User: The target is a DUF4296 domain-containing protein from Bacteroidota: MITFLALTGGCISEKSEDKQITANDSLISLMVDIHLTEARLMQIRARGDNADTFAERLYDSLFEYHNCTRSSYELKLKALTANPEEYIQTYDSVIARIEQLKK

The starting minibinder is: EEFVLYERFQAVVDEAKDKFDNNDDLDRVADLLDELKDALQDSDFDRSKEILEEIEDVLDEAEKKGDPDAKLWFRIMKRQAKLLELAVAIVLN

Modelled complex:
């Protein structure tokens, strides 16, 4: 099935109700994974290992896993700047999820 | 040496500087970001945390006194600073 929600975020779940909720959750999940990947790369660098060798592959795999491209993600972020309240709410959700992981 | 979270924050500050001439708080944040870059490059995460706390303090004050458009940019920067702080906290633990 090639689901052309195309526009609902490029990250697809099964047919369910309420596509708005699914698209927002998909973006938040991606942003959380990007953040955790960045923290891992910081640890790798701190240990003296070559983080640059890993970085491109980690990001490529991450975008593939989420069924997104880097450019589609960046386009979504740019669209958020046109709606600052949604931007802040989205980032607050990301922050909350990351803080839950730290417990 | 690519710190995507740092580069994201720097890009937000650069965009705000294009919009607001001679904003002292924004200039202070930009200077602190340069110091943060050095701390991150040195893997000095204790210093990075201290710099991020200072950035958040500057942003809190700037939000209180800025005009509505500048306020919004400072609120956005607070989230960028918090994300980077959380990444530093993960590394420190």
């Amino acid at each position: 099935m090639i689901t052309f929600l195309a526009l609902t975020g490029g990250c697809i779940s099964e047919k369910s109700e309420d596509k708005q909720i699914t698209a927002n959750d998909s973006l938040i999940s991606l942003m959380v994974d990007i953040h955790l990947t960045e923290a891992r790369l910081m640890q790798i660098r701190a240990r003296g290992d070559n983080a640059d060798t890993f970085a491109e592959r980690l990001y490529d795999s991450l975008f593939e896993y989420h069924n997104c491209t880097r450019s589609s993600y960046e386009l979504k972020l740019k669209a958020l700047t046109a709606n600052p309240e949604e931007y802040i709410q989205t980032y607050d959700s990301v922050i909350a999820r990351i803080e839950q992981l730290k417990k | 040496e690519e710190f995507v979270l740092y580069e994201r924050f720097q890009a937000v500050v650069d965009e705000a500087k294009d919009k607001f001439d001679n904003n002292d708080d924004l200039d202070r944040v930009a200077d602190l970001l340069d110091e943060l870059k050095d701390a991150l490059q040195d893997s000095d995460f204790d210093r990075s945390k201290e710099i991020l706390e200072e950035i958040e303090d500057v942003l809190d004050e700037a939000e209180k006194k800025g005009d509505p458009d500048a306020k919004l940019w400072f609120r956005i920067m607070k989230r960028q600073a918090k994300l980077l702080e959380l990444a530093v906290a993960i590394v420190l633990n």

Every structure and outcome here comes from computation, with nothing measured experimentally.

In the first round, what happens with leucine in place of the binder's Phe3 and aspartate in place of its Ile90?

Model: The pair is predicted to stabilize the complex and becomes the template, the design that further substitutions build on. On helix 4, Asp90 trades a nonpolar contact with target Ala39 for a salt bridge to target Lys102 and a backbone hydrogen bond with target Gln43. Leu3, in the opening loop, loses phenylalanine's contacts with target Met42 and Arg45. The charge pairing may help, but neither substitution is tested alone.

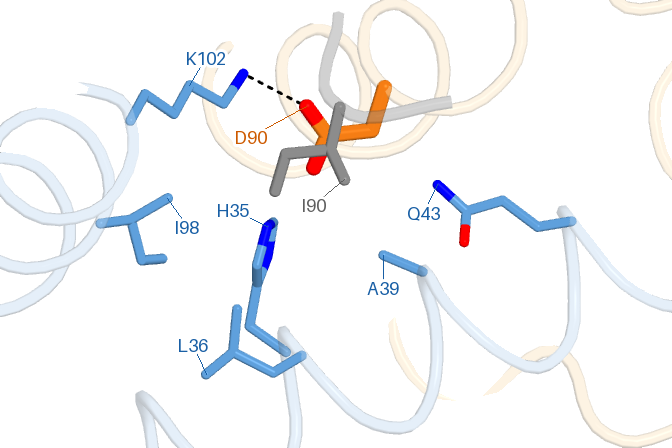
Aspartate in place of Ile90 near target Ala39, Gln43 and Lys102, with the old side chain gray, the new one orange and target residues blue. Only one of the repeated predictions is pictured each time, with dashes for its possible hydrogen bonds; the text follows the consensus of the predictions, so the two can differ.

User: What about lysine in place of both Arg8 and Arg79, glutamate in place of Ala87 and alanine in place of Val91?

Model: This set is computed to be unfavorable, so the template stays. Both lysines keep the arginines' partners and add others. Glu87, however, brings a negative charge close to target Glu38, a plausible source of repulsion, and the smaller Ala91 no longer reaches target Gln43.

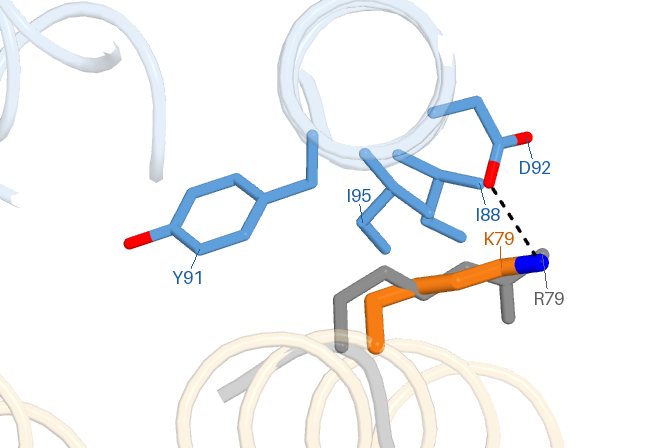
Lysine in place of Arg79, with target Ile88, Tyr91, Asp92 and Ile95.

User: And tyrosine in place of both Glu2 and Ala87?

Model: Binding is predicted to weaken, and both are dropped. Tyr2 keeps contact with target Ala55 but loses glutamate's links to target Arg45, Tyr59 and Arg70. Tyr87 puts a large ring against target Glu38, Ala39 and Met42, where it may fit poorly.

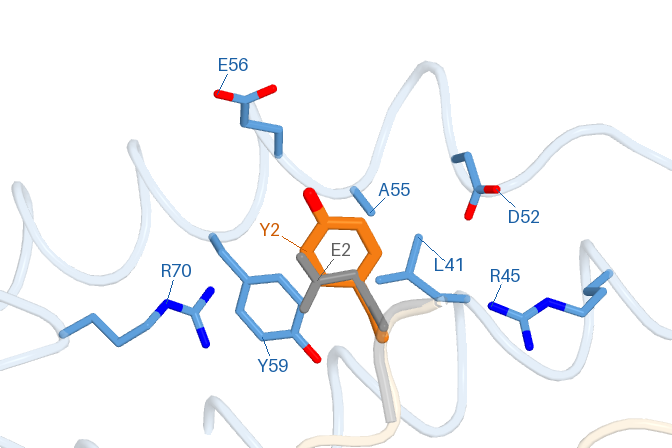
Tyrosine in place of Glu2, with target Arg45, Ala55, Tyr59 and Arg70.

User: Next is isoleucine in place of Phe45, glutamine in place of Trp73, phenylalanine in place of Lys82 and tryptophan in place of Val91.

Model: By the model, that design is far less likely to bind, and it is discarded. Ile45 on helix 3 loses target Met42 and Ala46, Gln73 only grazes target Thr81, and Phe82 cannot form lysine's salt bridge to target Glu99. Despite its size, Trp91 loses valine's hold on target Met42. Any of these losses could contribute.

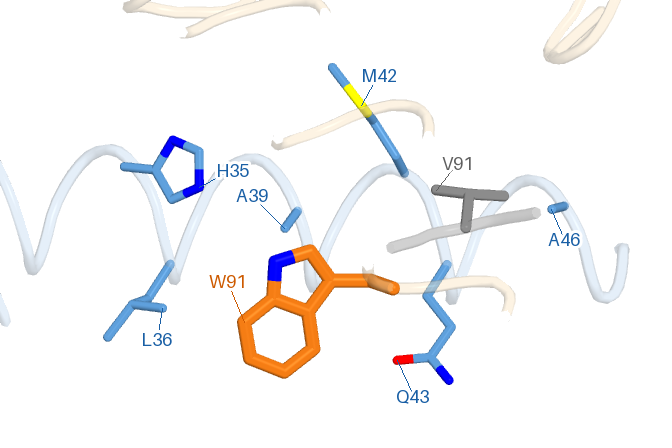
Tryptophan in place of Val91, with target Ala39, Met42 and Gln43.

User: How about histidine in place of Glu2 and proline in place of Asp90?

Model: Predicted binding is essentially unchanged, so the template stands. His2 lies against target Ala55, Glu56 and Tyr59 without the salt bridge to target Arg70, while Pro90 gives up the one to target Lys102. Neither charge pair appears essential.

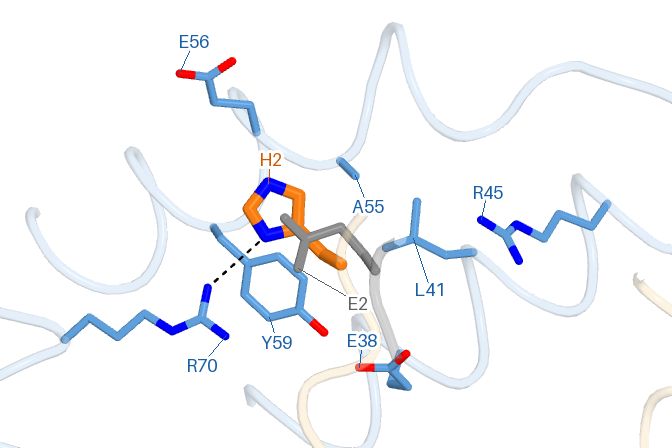
Histidine in place of Glu2, with target Ala55, Glu56, Tyr59 and Arg70.

User: What comes of alanine in place of Arg8 and tyrosine in place of Phe45?

Model: The result is level with the template by the score and is not kept. Ala8 on helix 1 nearly loses target Leu77, apparently at little cost. Tyr45 preserves an aromatic ring against target Met42 and Ala46.

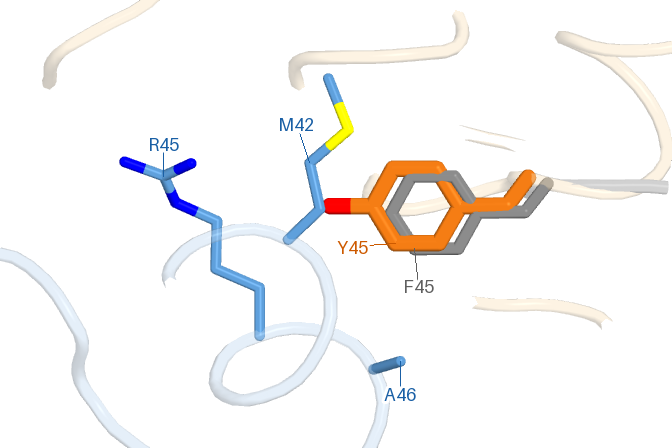
Tyrosine in place of Phe45, with target Met42, Arg45 and Ala46.

User: And valine in place of Glu15, with methionine in place of Leu72?

Model: These are computed to be neutral, leaving the template as it is. Valine cannot make glutamate's hydrogen bond to target Thr81, which seems dispensable. Met72, nonpolar like leucine, still rests against target Pro84.

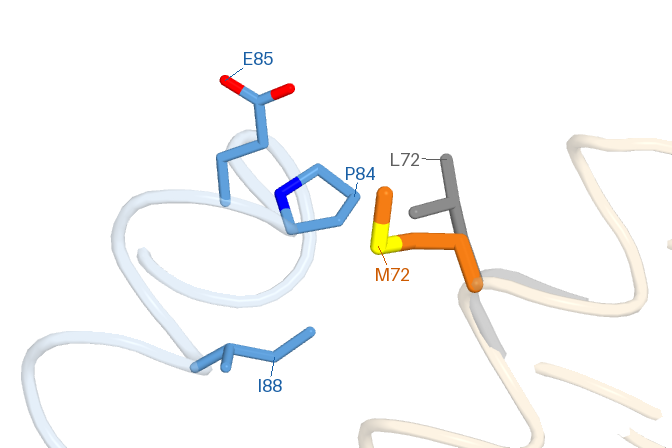
Methionine in place of Leu72, with target Pro84, Glu85 and Ile88.

User: What does phenylalanine in place of Arg8 do alongside tyrosine in place of Arg79?

Model: They are predicted to destabilize the complex severely and are rejected. Both rings touch more of the target: Phe8 adds Ile34, Tyr73 and Glu74, and Tyr79 adds Tyr87 and Ile88. But the salt bridge from position 79 to target Asp92 becomes a hydrogen bond, and the binder's Lys82 and Leu86 lose target Glu99. The rigid rings may disturb the fit around them.

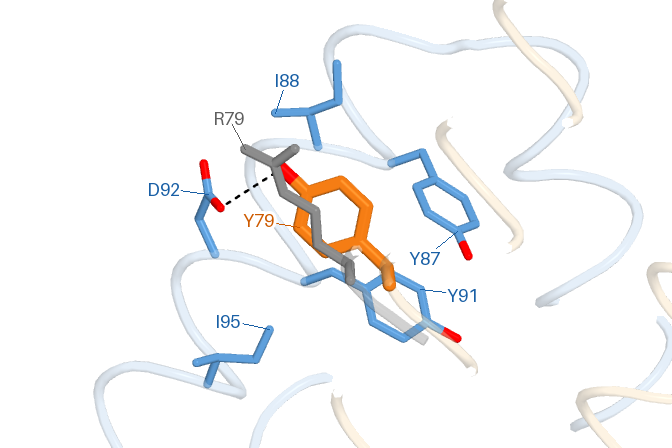
Tyrosine in place of Arg79, with target Tyr87, Ile88, Tyr91, Asp92 and Ile95.

User: Suppose we take leucine in place of Val4 and valine in place of Glu15.

Model: The model finds binding about as likely as before, so nothing carries forward. Leu4 retains valine's backbone hydrogen bond with target Glu38 and its contact with target Tyr59. Val15 again lets go of target Thr81 without evident harm.

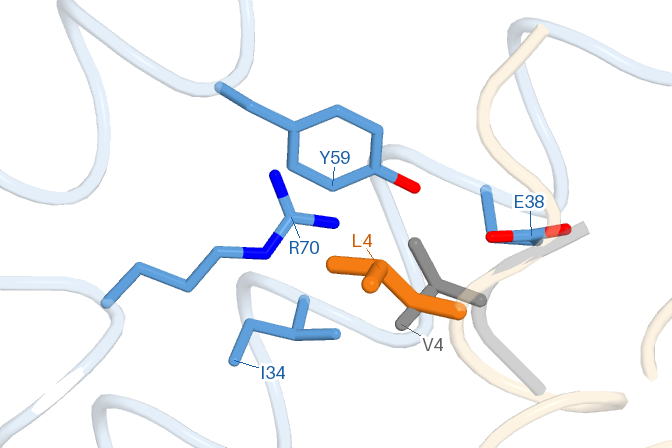
Leucine in place of Val4, with target Ile34, Glu38, Tyr59 and Arg70.

User: What about isoleucine in place of Arg79 and glutamate in place of Leu83?

Model: That pair is inferior by the score and is set aside. Ile79 loses the salt bridge to target Asp92 and the contact with target Ile95. Glu83 forms hydrogen bonds with target His35 and Tyr91, but these may not repay the cost of putting a charge in leucine's largely nonpolar site.

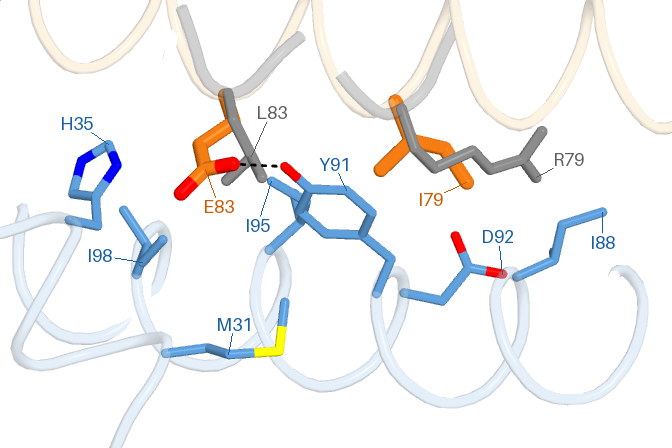
Glutamate in place of Leu83 and isoleucine in place of Arg79, with target His35, Tyr91, Asp92 and Ile95.

User: Now isoleucine in place of Glu2, glutamine in place of Glu15, phenylalanine in place of Leu72 and tyrosine in place of Leu86?

Model: Together they leave predicted stability about the same, and the template holds. Ile2 forfeits the salt bridge to target Arg70, and Gln15 the hydrogen bond to target Thr81. Meanwhile Phe72 extends to target Tyr87, and Tyr86 adds a hydrogen bond to target Glu99. Gains and losses may cancel.

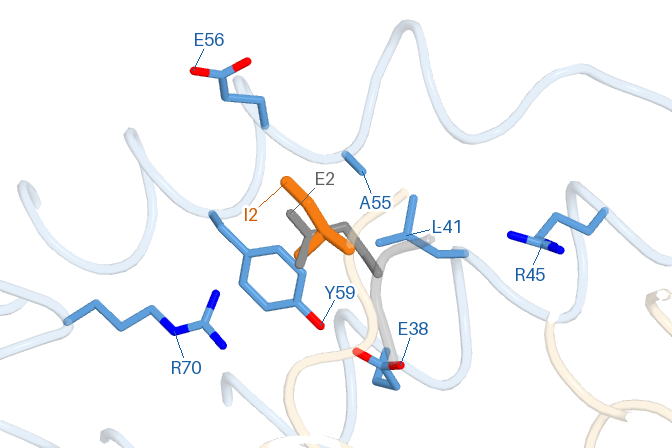
Isoleucine in place of Glu2, with target Ala55, Glu56, Tyr59 and Arg70.

User: And histidine in place of Glu2 with serine in place of Gly66?

Model: No real change is computed, and neither is adopted. His2 keeps target Ala55 and Tyr59 while losing the Arg70 salt bridge. Position 66 sits in a binder loop with no lasting target contact as either residue.

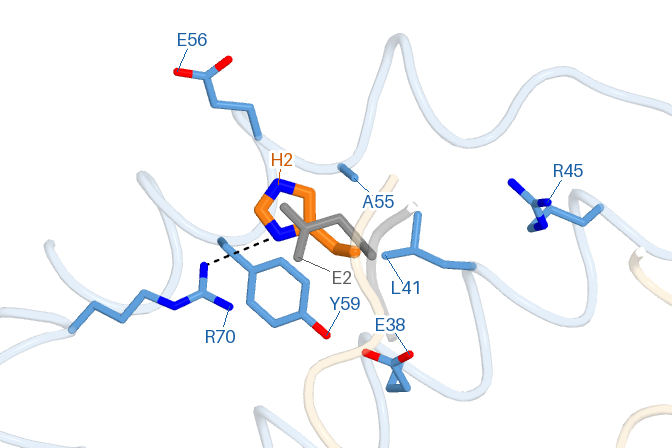
Histidine in place of Glu2, with target Arg45, Ala55, Tyr59 and Arg70.

User: What follows from lysine in place of Glu2, leucine in place of Val4, asparagine in place of Leu5 and phenylalanine in place of Leu40?

Model: This combination is predicted to strengthen binding and becomes the new template. Lys2 loses the Arg70 salt bridge but makes a backbone hydrogen bond with target Tyr59. Leu4 now nestles among target Ile34, Tyr59, Phe63 and Arg70. Asn5 gives up target His35 and hydrogen-bonds to target Glu38 through both backbone and side chain, while Phe40 on helix 2 settles against target Met42. Leu4 was in a neutral pair earlier, so the gain may depend on the opening segment fitting better as a whole.

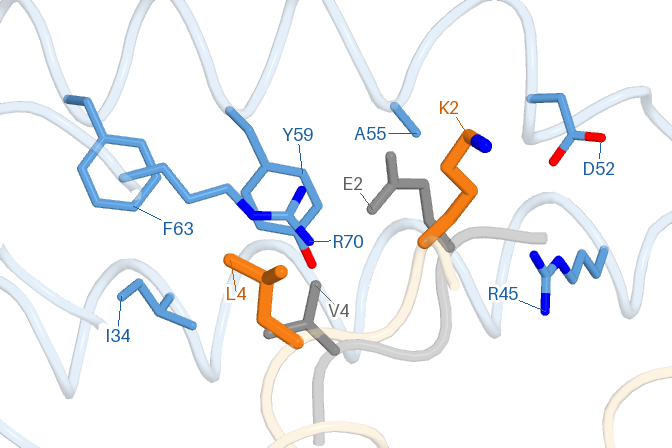
Leucine in place of Val4 and lysine in place of Glu2, with target Ile34, Ala55, Tyr59, Phe63 and Arg70.

User: How does lysine in place of Arg8 fare with tryptophan in place of Leu83?

Model: The pair is computed to be highly unfavorable and is not retained. Lys8 exchanges contact with target Leu77 and a hydrogen bond to target Tyr87 for a salt bridge to target Glu74. Trp83 keeps target His35 and Tyr91 and reaches target Met31 and Val94. Since position 8 earlier tolerated alanine, excess bulk at 83 is the likelier problem.

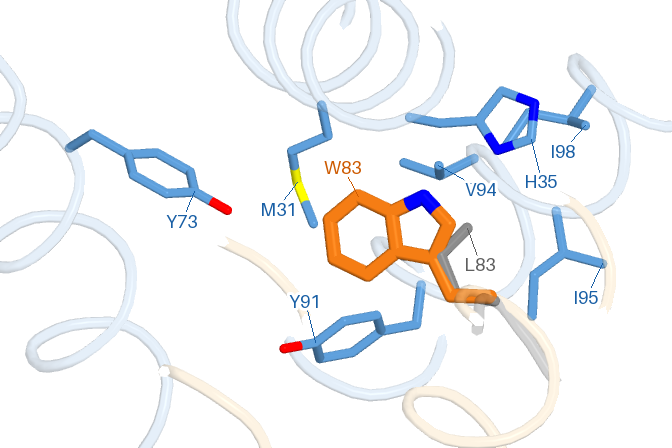
Tryptophan in place of Leu83, with target Met31, His35, Tyr91 and Val94.

User: And tyrosine in place of Leu72, with isoleucine in place of Lys82?

Model: By the score it is a tie, so the template remains. Tyr72 keeps target Pro84 and adds a hydrogen bond to target Glu85. Ile82 still touches target Ile95 but loses the salt bridge to target Glu99, which appears expendable.

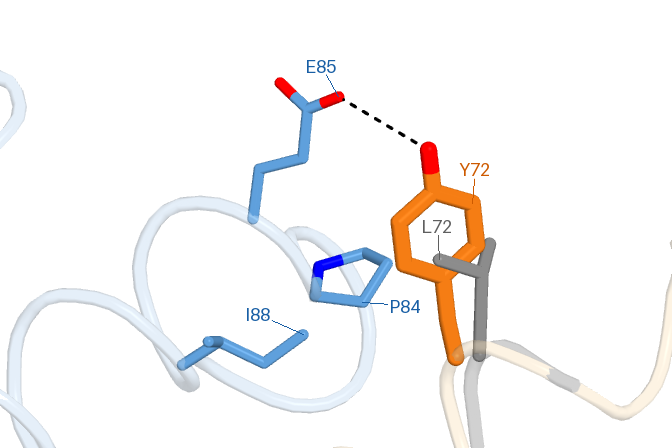
Tyrosine in place of Leu72, with target Pro84, Glu85 and Ile88.

User: What about tyrosine in place of Phe45, lysine in place of Leu72, leucine in place of Ala87 and glycine in place of Asp90?

Model: Predicted binding hardly moves, and none is kept. Tyr45 still covers target Met42 and Ala46, Lys72 still meets target Pro84, and Gly90 drops the salt bridge to target Lys102. Leu87 adds target His35 and Glu38 to alanine's contacts, suggesting room for a moderate, uncharged side chain.

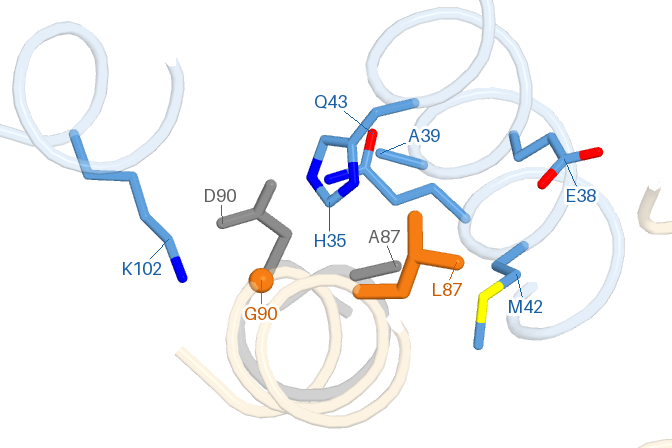
Leucine in place of Ala87 and glycine in place of Asp90, with target His35, Glu38, Ala39, Met42 and Lys102.

User: And glutamine in place of Leu84, with isoleucine in place of Leu86?

Model: The computed effect is negligible, so the template is unchanged. Gln84 makes a hydrogen bond to target Glu38, which leucine only brushed. Ile86 touches target His35 instead of Glu99 and Lys102, with no apparent net benefit.

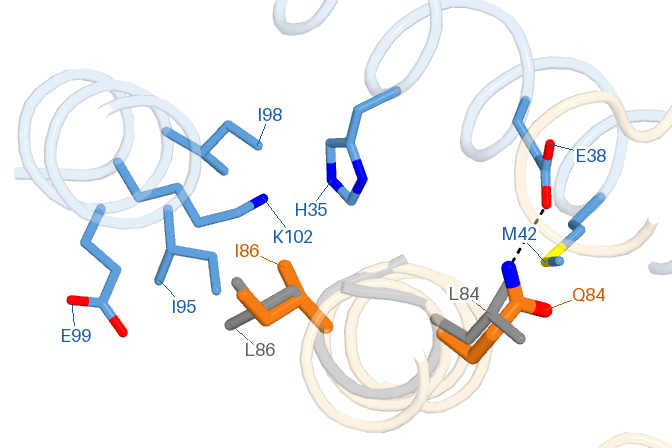
Isoleucine in place of Leu86 and glutamine in place of Leu84, with target His35, Glu38, Glu99 and Lys102.

User: What happens with methionine in place of both Glu1 and Leu86?

Model: The design is superior by the score and takes over as the template. Glu1 scarcely reached target Arg70, whereas Met1 lies against target Leu41, Met42 and Arg45. Met86 exchanges target Glu99 and Lys102 for Ile95 and Ile98. Both flexible side chains plausibly cover nonpolar surface, though their separate shares are unknown.

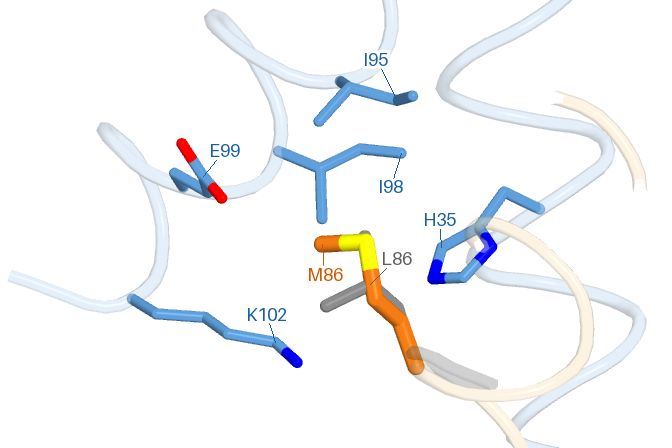
Methionine in place of Leu86, with target Ile95, Ile98, Glu99 and Lys102.

User: And aspartate in place of Glu15, with phenylalanine in place of Leu83?

Model: The model makes this design less likely to bind, so both are dropped. The shorter Asp15 loses the hydrogen bond to target Thr81, a loss tolerated before. Phe83 keeps target Tyr91 and Ile95 but swaps His35 for Val94, so a poorer fit at 83 is the more probable cause.

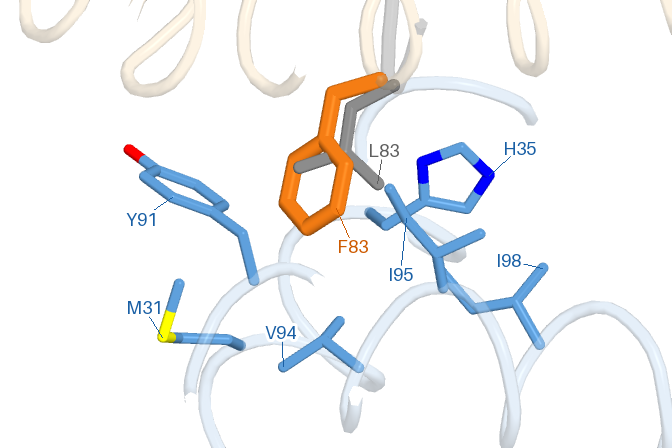
Phenylalanine in place of Leu83, with target His35, Tyr91, Val94 and Ile95.

User: Which design comes out best, and what does this target want from a binder?

Model: The best is the template with both new methionines, far superior to the start by the score and with a confidently predicted interface: MKLLNYERFQAVVDEAKDKFDNNDDLDRVADLLDELKDAFQDSDFDRSKEILEEIEDVLDEAEKKGDPDAKLWFRIMKRQAKLLEMAVADVLN

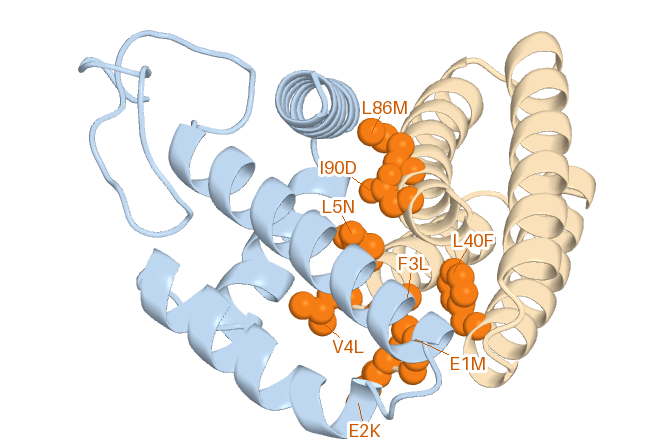
The whole final complex, with the target pale blue, the binder pale orange and side chains that differ from the start as orange spheres.

The predictions favor a well-fitted, largely nonpolar helix 4. Binder Leu83 meets target His35, Tyr91 and Ile95, Met86 covers target Ile95 and Ile98, and Arg79 lies along target Ile88 and Tyr91 while pairing with Asp92. Every design replacing Arg79 or Leu83 fares worse, though always with other substitutions present.

Around target Met42, they favor methionine at binder position 1, aromatic rings at 40 and 45, alanine or leucine at 87 and valine at 91. Nearby, binder Leu4 suits the patch formed by target Ile34, Tyr59 and Phe63, and Asn5 supplies hydrogen bonds to target Glu38. Binder positions 2, 15, 72 and 90 accept varied side chains.

The predictions argue against rings or a negative charge at 83, glutamate or tyrosine at 87, tryptophan at 91, and paired rings at 8 and 79. Bulk that merely touches more of this target does not reliably improve predicted binding.